The starting design is a 73-residue helical minibinder that lays its first two helices across the strands and neighbouring loops of its target, the exosporium leader peptide from Bacillales.

Target sequence: MAQLIDFASQEVSIGQMSLPLNLPAGTEVLLTSIFLNIANANVEVELSATVGWEAQLSLLPLVPEVIFRIRRGGFTPASTLIFQTTDSVFLGAGNLIPVLTSDLTTSLQRSDSPDTPTIAGTYQQYFLTAQLSGTGGATINGPVTLLGSIIG

Starting sequence: SLAAAMAEVVDEFADDPDQYLLYMRQDAANGIFDKLDPDIASRLREAMDEYEASGGRIDGAEFIRRMKRILEQ

Helix 1 meets a largely aromatic surface made of target Phe35, Phe75, Tyr123 and Phe127, while helix 2 reaches target Gln10, Met17 and Leu30. All structures and outcomes here are computed, so they are informed guesses rather than measurements. Each variant is made from, and compared with, the incumbent, the best design so far.

## Variant 1: Q26F, N30L

In helix 2, Gln26 rests against target Gln10 and Met17, and Asn30 hydrogen-bonds to target Gln10 and the Ser9 backbone. Making both hydrophobic ranks far lower. No reliable pose emerges, so lost polar pairing is only a possible cause.

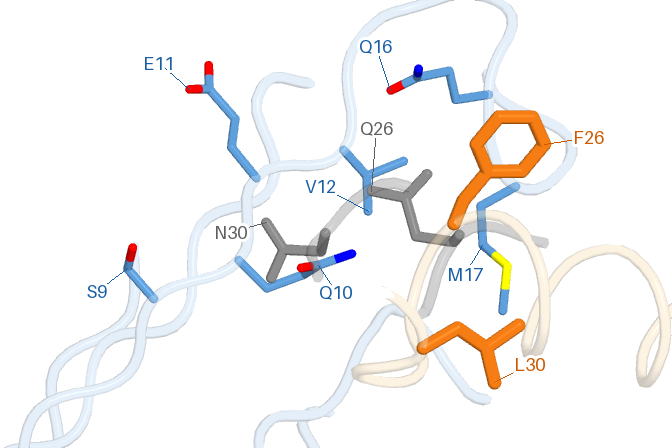
Q26F and N30L near target Ser9, Gln10 and Met17, with old side chains gray, new ones orange and target residues blue. In every panel, a dashed line is a polar contact in that particular model; the text follows the consensus of the predictions, so the two can differ.

## Variant 2: M6L, V9K, E12Y

Along helix 1, Met6 touches target Phe35, Val9 touches target Phe127, and Glu12 lies against the target's Gly74–Thr76 loop. The variant ranks lower. Leu6 keeps its partner and Tyr12 moves a backbone hydrogen bond from target Phe75 to Gly73, but Lys9 only grazes target Gln125. Trading a hydrophobic contact for a charge may contribute.

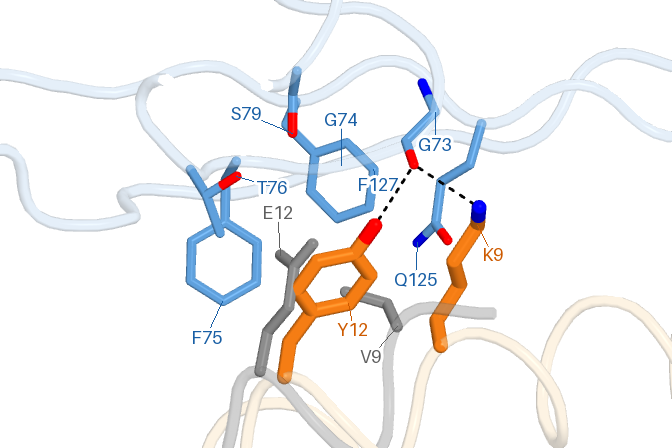
E12Y and V9K with target Gly73, Phe75, Gln125 and Phe127.

## Variant 3: A5K, M6R, Y23F

Ala5 and Met6 of helix 1 both contact target Phe35, and Tyr23 of helix 2 contacts target Met17 and Leu30. This combination ranks far lower and cannot be placed with confidence. Two positive charges beside an aromatic patch are a plausible cause, though no change is isolated.

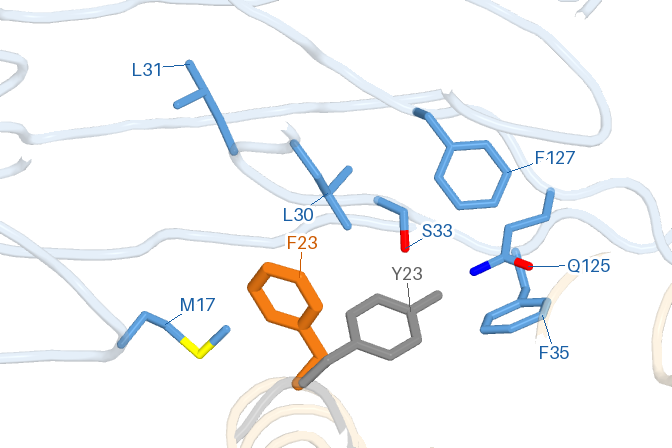
Y23F, laid onto the earlier pose, with target Met17, Leu30 and Gln125.

## Variant 4: N30S

Binder Asn30, which bonds to target Ser9 and Gln10, shrinks to serine. The design ranks higher, and N30S is carried forward. Ser30 merely brushes target Gln10, so added contact does not explain the gain; a smaller side chain may sit more easily against this strand.

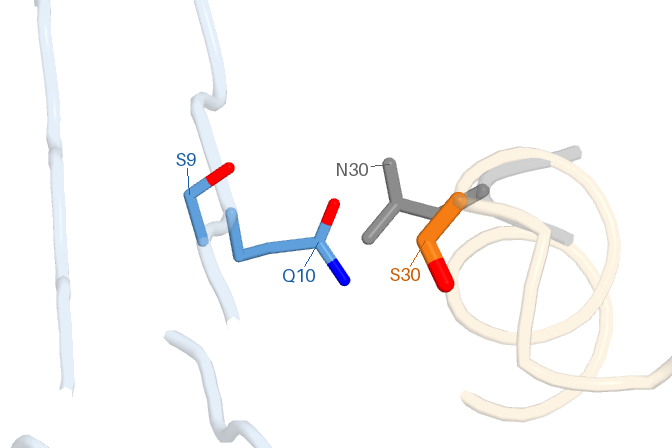
N30S beside target Ser9 and Gln10.

## Variant 5: L22I, D27N

On helix 2, Leu22 leans on target Met17, while Asp27 skims target Gln10, Ser33 and Phe35. Ranking higher, this variant becomes the incumbent. Ile22 moves to target Ser18 and Asn27 remains peripheral. Binder Tyr23 trades hydrogen bonds with the target backbone for one with target Gln125, and the binder's Gln26 backbone bonds to target Gln10. Either change might help the helix settle.

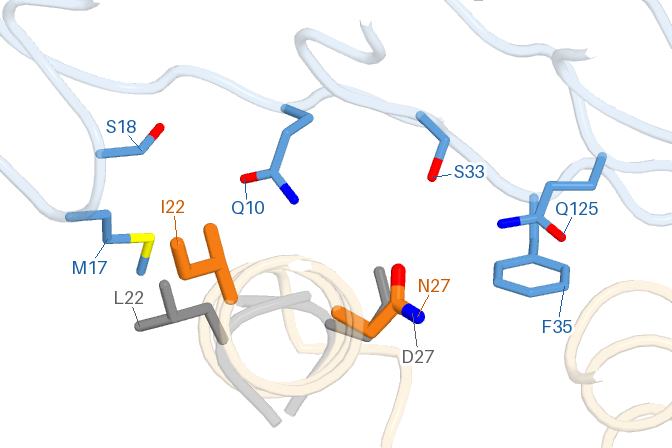
D27N and L22I with target Gln10, Met17, Ser18 and Gln125.

## Variant 6: L2Y, M6Y

Leu2 and Met6 of helix 1 cover target Phe35, with Leu2 also reaching target Tyr123. With tyrosine at both, the design ranks far lower. Those contacts persist and others appear, leaving the drop unexplained; the rings may be too bulky here.

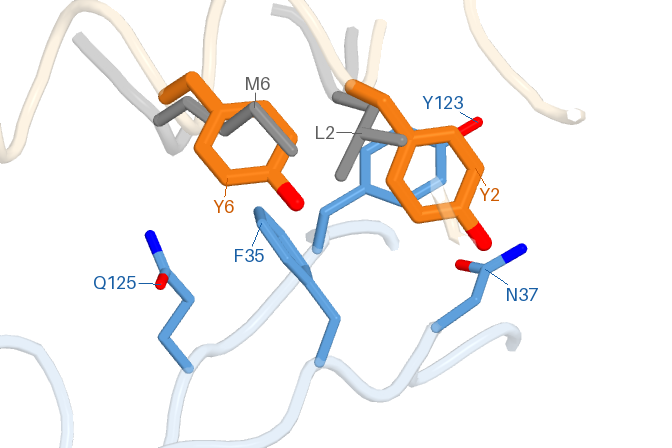
L2Y and M6Y beside target Phe35 and Tyr123.

## Variant 7: E12Q, Q19L, A28E

Binder Glu12 touches target Phe75. On helix 2, Gln19 hardly reaches target Leu30, and Ala28 has no lasting contact. The result ranks higher, and all three changes are kept. Gln12 hydrogen-bonds to the backbone of target Gly73 and Phe75, Leu19 nestles against that phenylalanine, and Glu28 stays free. Unlike glutamate, glutamine can donate hydrogen bonds to backbone carbonyls, which may help alongside the added hydrophobic contact.

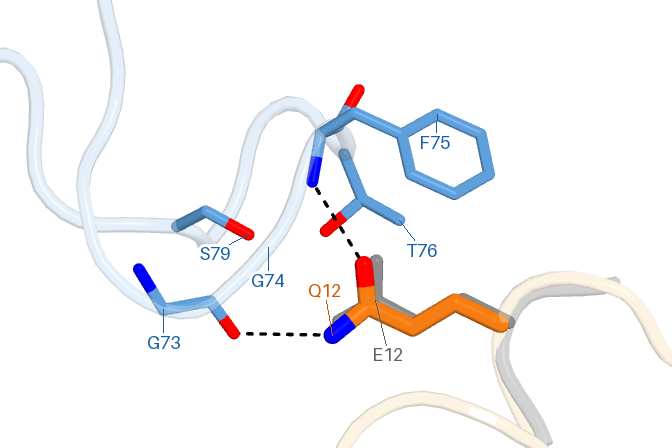
E12Q with target Gly73, Gly74, Phe75 and Thr76.

## Variant 8: L2Y, F13I

At opposite ends of helix 1, Leu2 meets target Phe35 and Tyr123, and Phe13 bridges target Leu30 and Phe75. The pair of changes ranks lower. Tyr2 retains both partners, but Ile13 loses target Leu30, and binder Gln12 lets go of target Phe75 and Thr76. The Phe13 ring may brace this corner, although L2Y could share the blame.

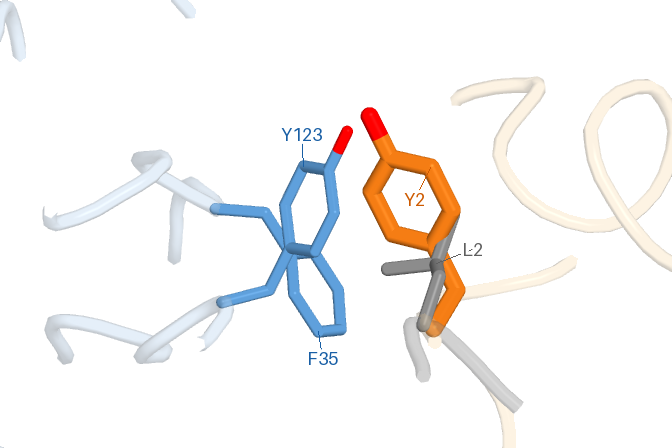
L2Y with target Phe35 and Tyr123.

## Variant 9: Y20H, I32V, S42R

Ile32, in a binder loop, touches target Phe35; Tyr20 in helix 2 and Ser42 in helix 3 lie outside the interface. The ranking is about level, so the incumbent stays. Val32 keeps the contact and the other two make none, suggesting that a smaller aliphatic residue suffices.

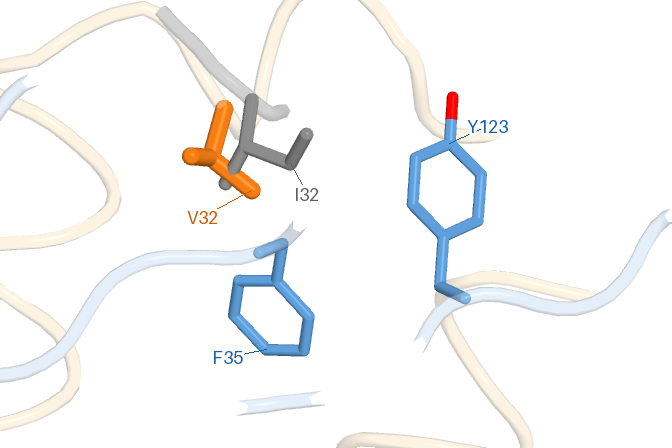
I32V near target Phe35 and Tyr123.

## Variant 10: E62D

Glu62 in helix 4 has no regular partner on the target. Shortening it leaves the rank essentially unchanged, and it is not adopted. Asp62 is equally remote and keeps the charge, which probably explains why.

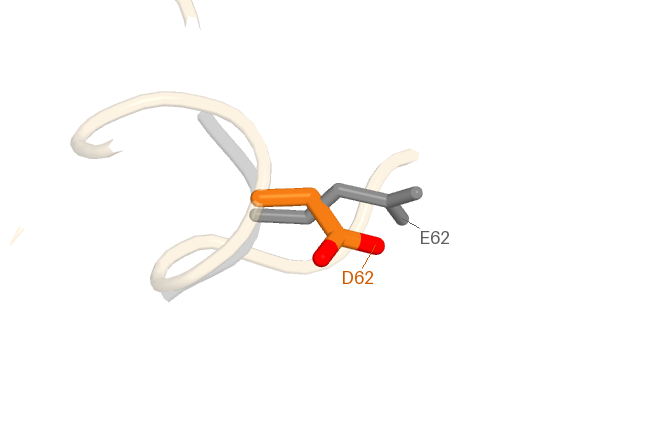
E62D, with no target residue near enough to draw.

## Variant 11: Y20H, I32V, M48V

The changes at binder Tyr20 and Ile32 return with one at Met48 in helix 3; only Ile32 touches the target, at Phe35. This time the design ranks lower. Val32 holds its contact, but binder Met6 loses target Phe35 and binder Gln12 loses target Phe75. Comparison with variant 9 points toward M48V, perhaps acting through the binder's own packing, though S42R is also absent.

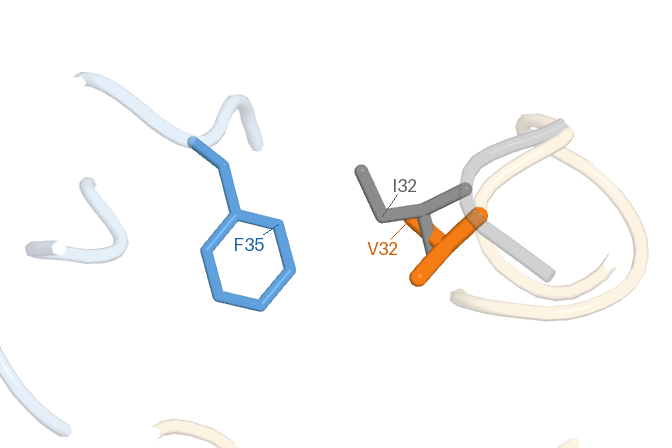
I32V and target Phe35, with the old binder laid onto the new pose.

## Variant 12: D34N

Asp34 sits in a binder loop without steadily touching the target. The variant roughly ties with the incumbent and is set aside. Asn34 finds no partner either, so this charge seems unimportant.

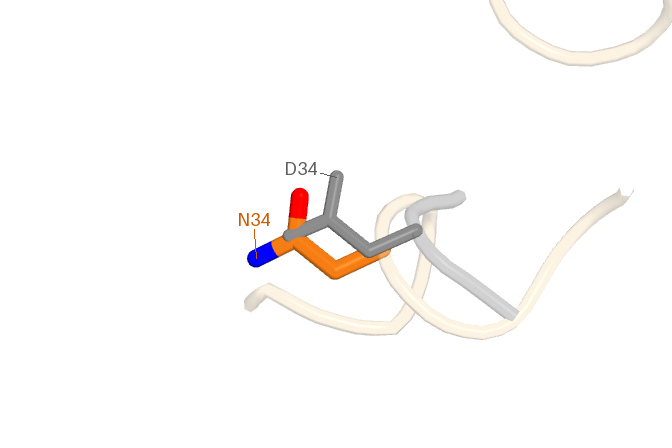
D34N, with no target residue within drawing range.

## Variant 13: F13L, S30R

Binder Phe13 spans target Leu30 and Phe75, while binder Ser30 grazes target Ser9 and Gln10. Together the changes rank far lower. Arg30 gains a hydrogen bond to target Thr32, but Leu13 loses target Leu30, and binder Gln12 slips from target Phe75 and Thr76, as in variant 8. Both the missing ring and bulk at binder position 30 may be costly.

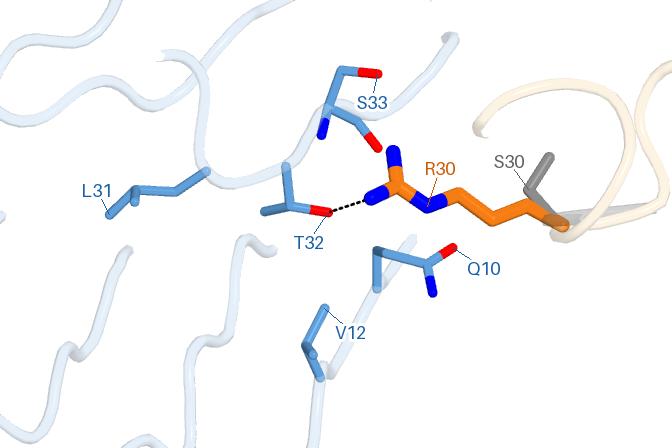
S30R with target Gln10 and Thr32, the old binder laid onto the new pose.

## Variant 14: Y23H

Binder Tyr23 lies against target Leu30, Gln125 and Phe127, hydrogen-bonding to the glutamine. Histidine ranks about the same, and tyrosine stays. His23 makes only glancing contacts, so the tyrosine's interactions may matter less than they appear to.

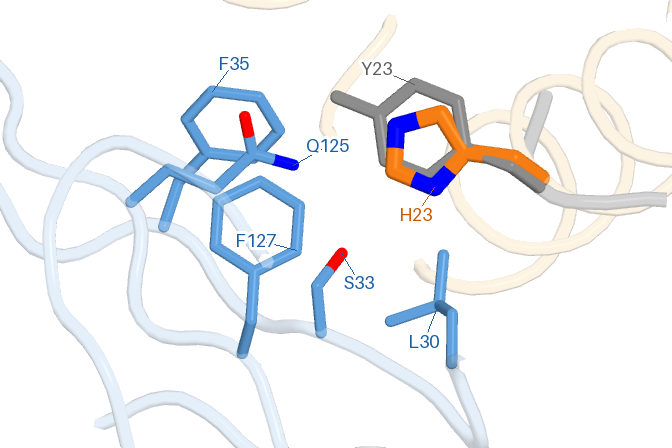
Y23H among target Leu30, Gln125 and Phe127.

## Variant 15: I22M, S30L

In the incumbent's helix 2, Ile22 lightly touches target Met17 and Ser18, as Ser30 does target Ser9 and Gln10. The variant ranks far lower. Met22 settles on target Ser18 and the new leucine on target Gln10, but binder Gln26 loses its hydrogen bonds to target Gln10 and Leu31. The leucine may wedge the helix out of position.

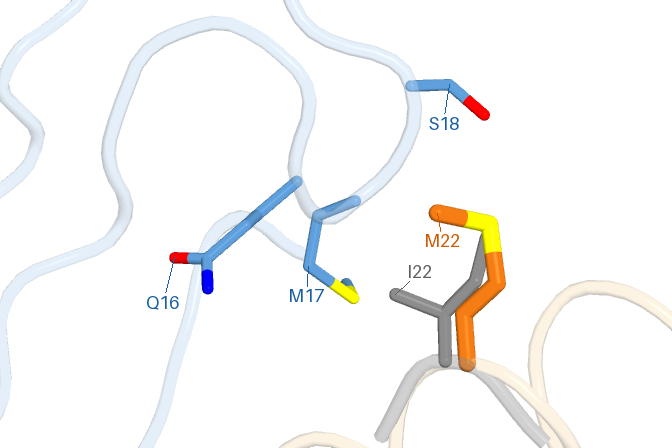
I22M beside target Gln16, Met17 and Ser18.

## Variant 16: R25M

Arg25 in helix 2 rests on target Met17. The rank hardly moves with methionine, and the incumbent stands. Met25 only skims the same residue, suggesting that this contact contributes little.

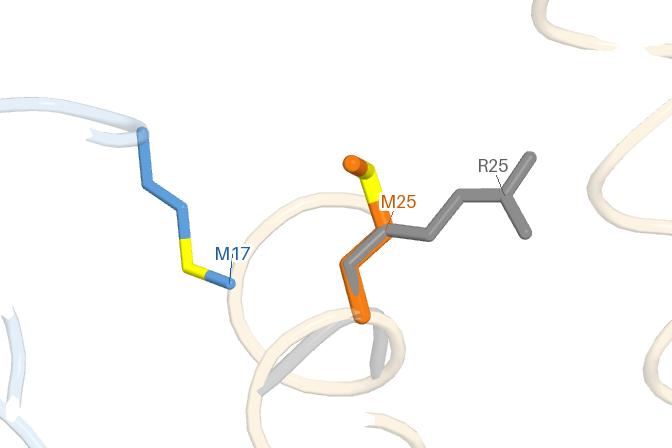
R25M next to target Met17.

## Variant 17: Q12D, S30L

Binder Gln12 bonds to the backbone of target Gly73 and Phe75, and binder Ser30 sits lightly by target Ser9 and Gln10. Replacing both ranks far lower. The shorter Asp12 loses the bond to target Gly73. As in variant 15, leucine presses on target Gln10 and binder Gln26 loses the same hydrogen bonds, which casts suspicion on S30L without isolating it.

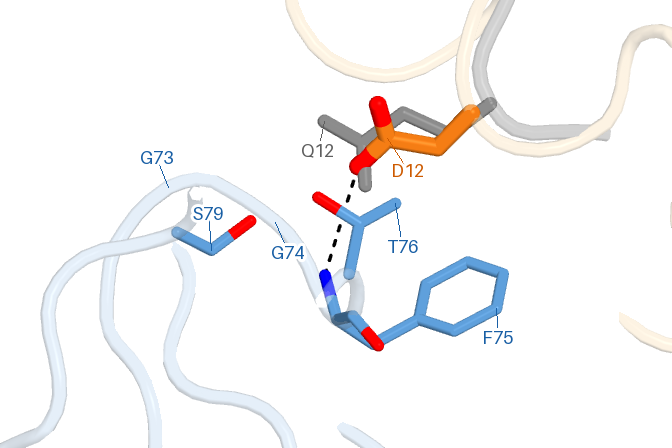
Q12D with target Gly73, Gly74, Phe75 and Thr76.

## The final design and what the target favors

Variant 7 is the best overall, carrying E12Q, Q19L, L22I, D27N, A28E and N30S. It ranks far higher than the start, and its interface is predicted with confidence.

Final sequence: SLAAAMAEVVDQFADDPDLYLIYMRQNEASGIFDKLDPDIASRLREAMDEYEASGGRIDGAEFIRRMKRILEQ

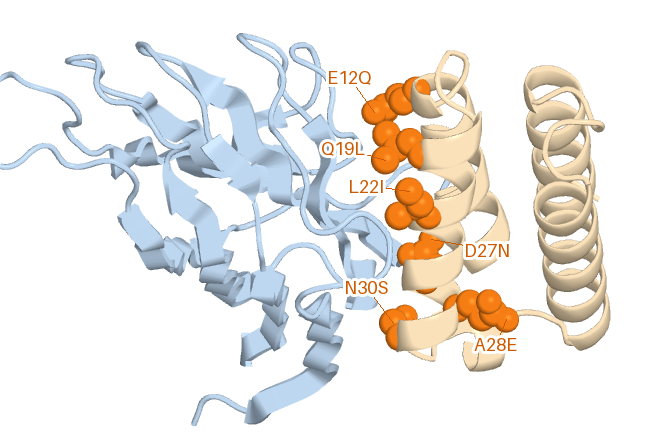
The final complex, with the target pale blue, the binder pale orange and side chains that differ from the start as orange spheres.

The predictions favor hydrophobic side chains of moderate size over the target's aromatics: binder Leu2, Met6 and Ile32 on target Phe35, Val9 on target Phe127, and Leu19 on target Phe75. At binder position 13, phenylalanine reaches both target Leu30 and Phe75, where leucine and isoleucine do not.

The favored polar anchors are binder Gln12, bonding to the backbone of the target's Gly73–Phe75 loop, and binder Gln26, bonding to target Gln10, Leu31 and Thr32. Binder position 30 does best with a small serine, the only gain traced to a single change, while positions 23 and 25 tolerate the single replacements tried.

The predictions disfavor bulk at binder position 30, tyrosines at 2 and 6, and positive charges at 5, 6 and 9, though each of these cautions rests on variants with several changes.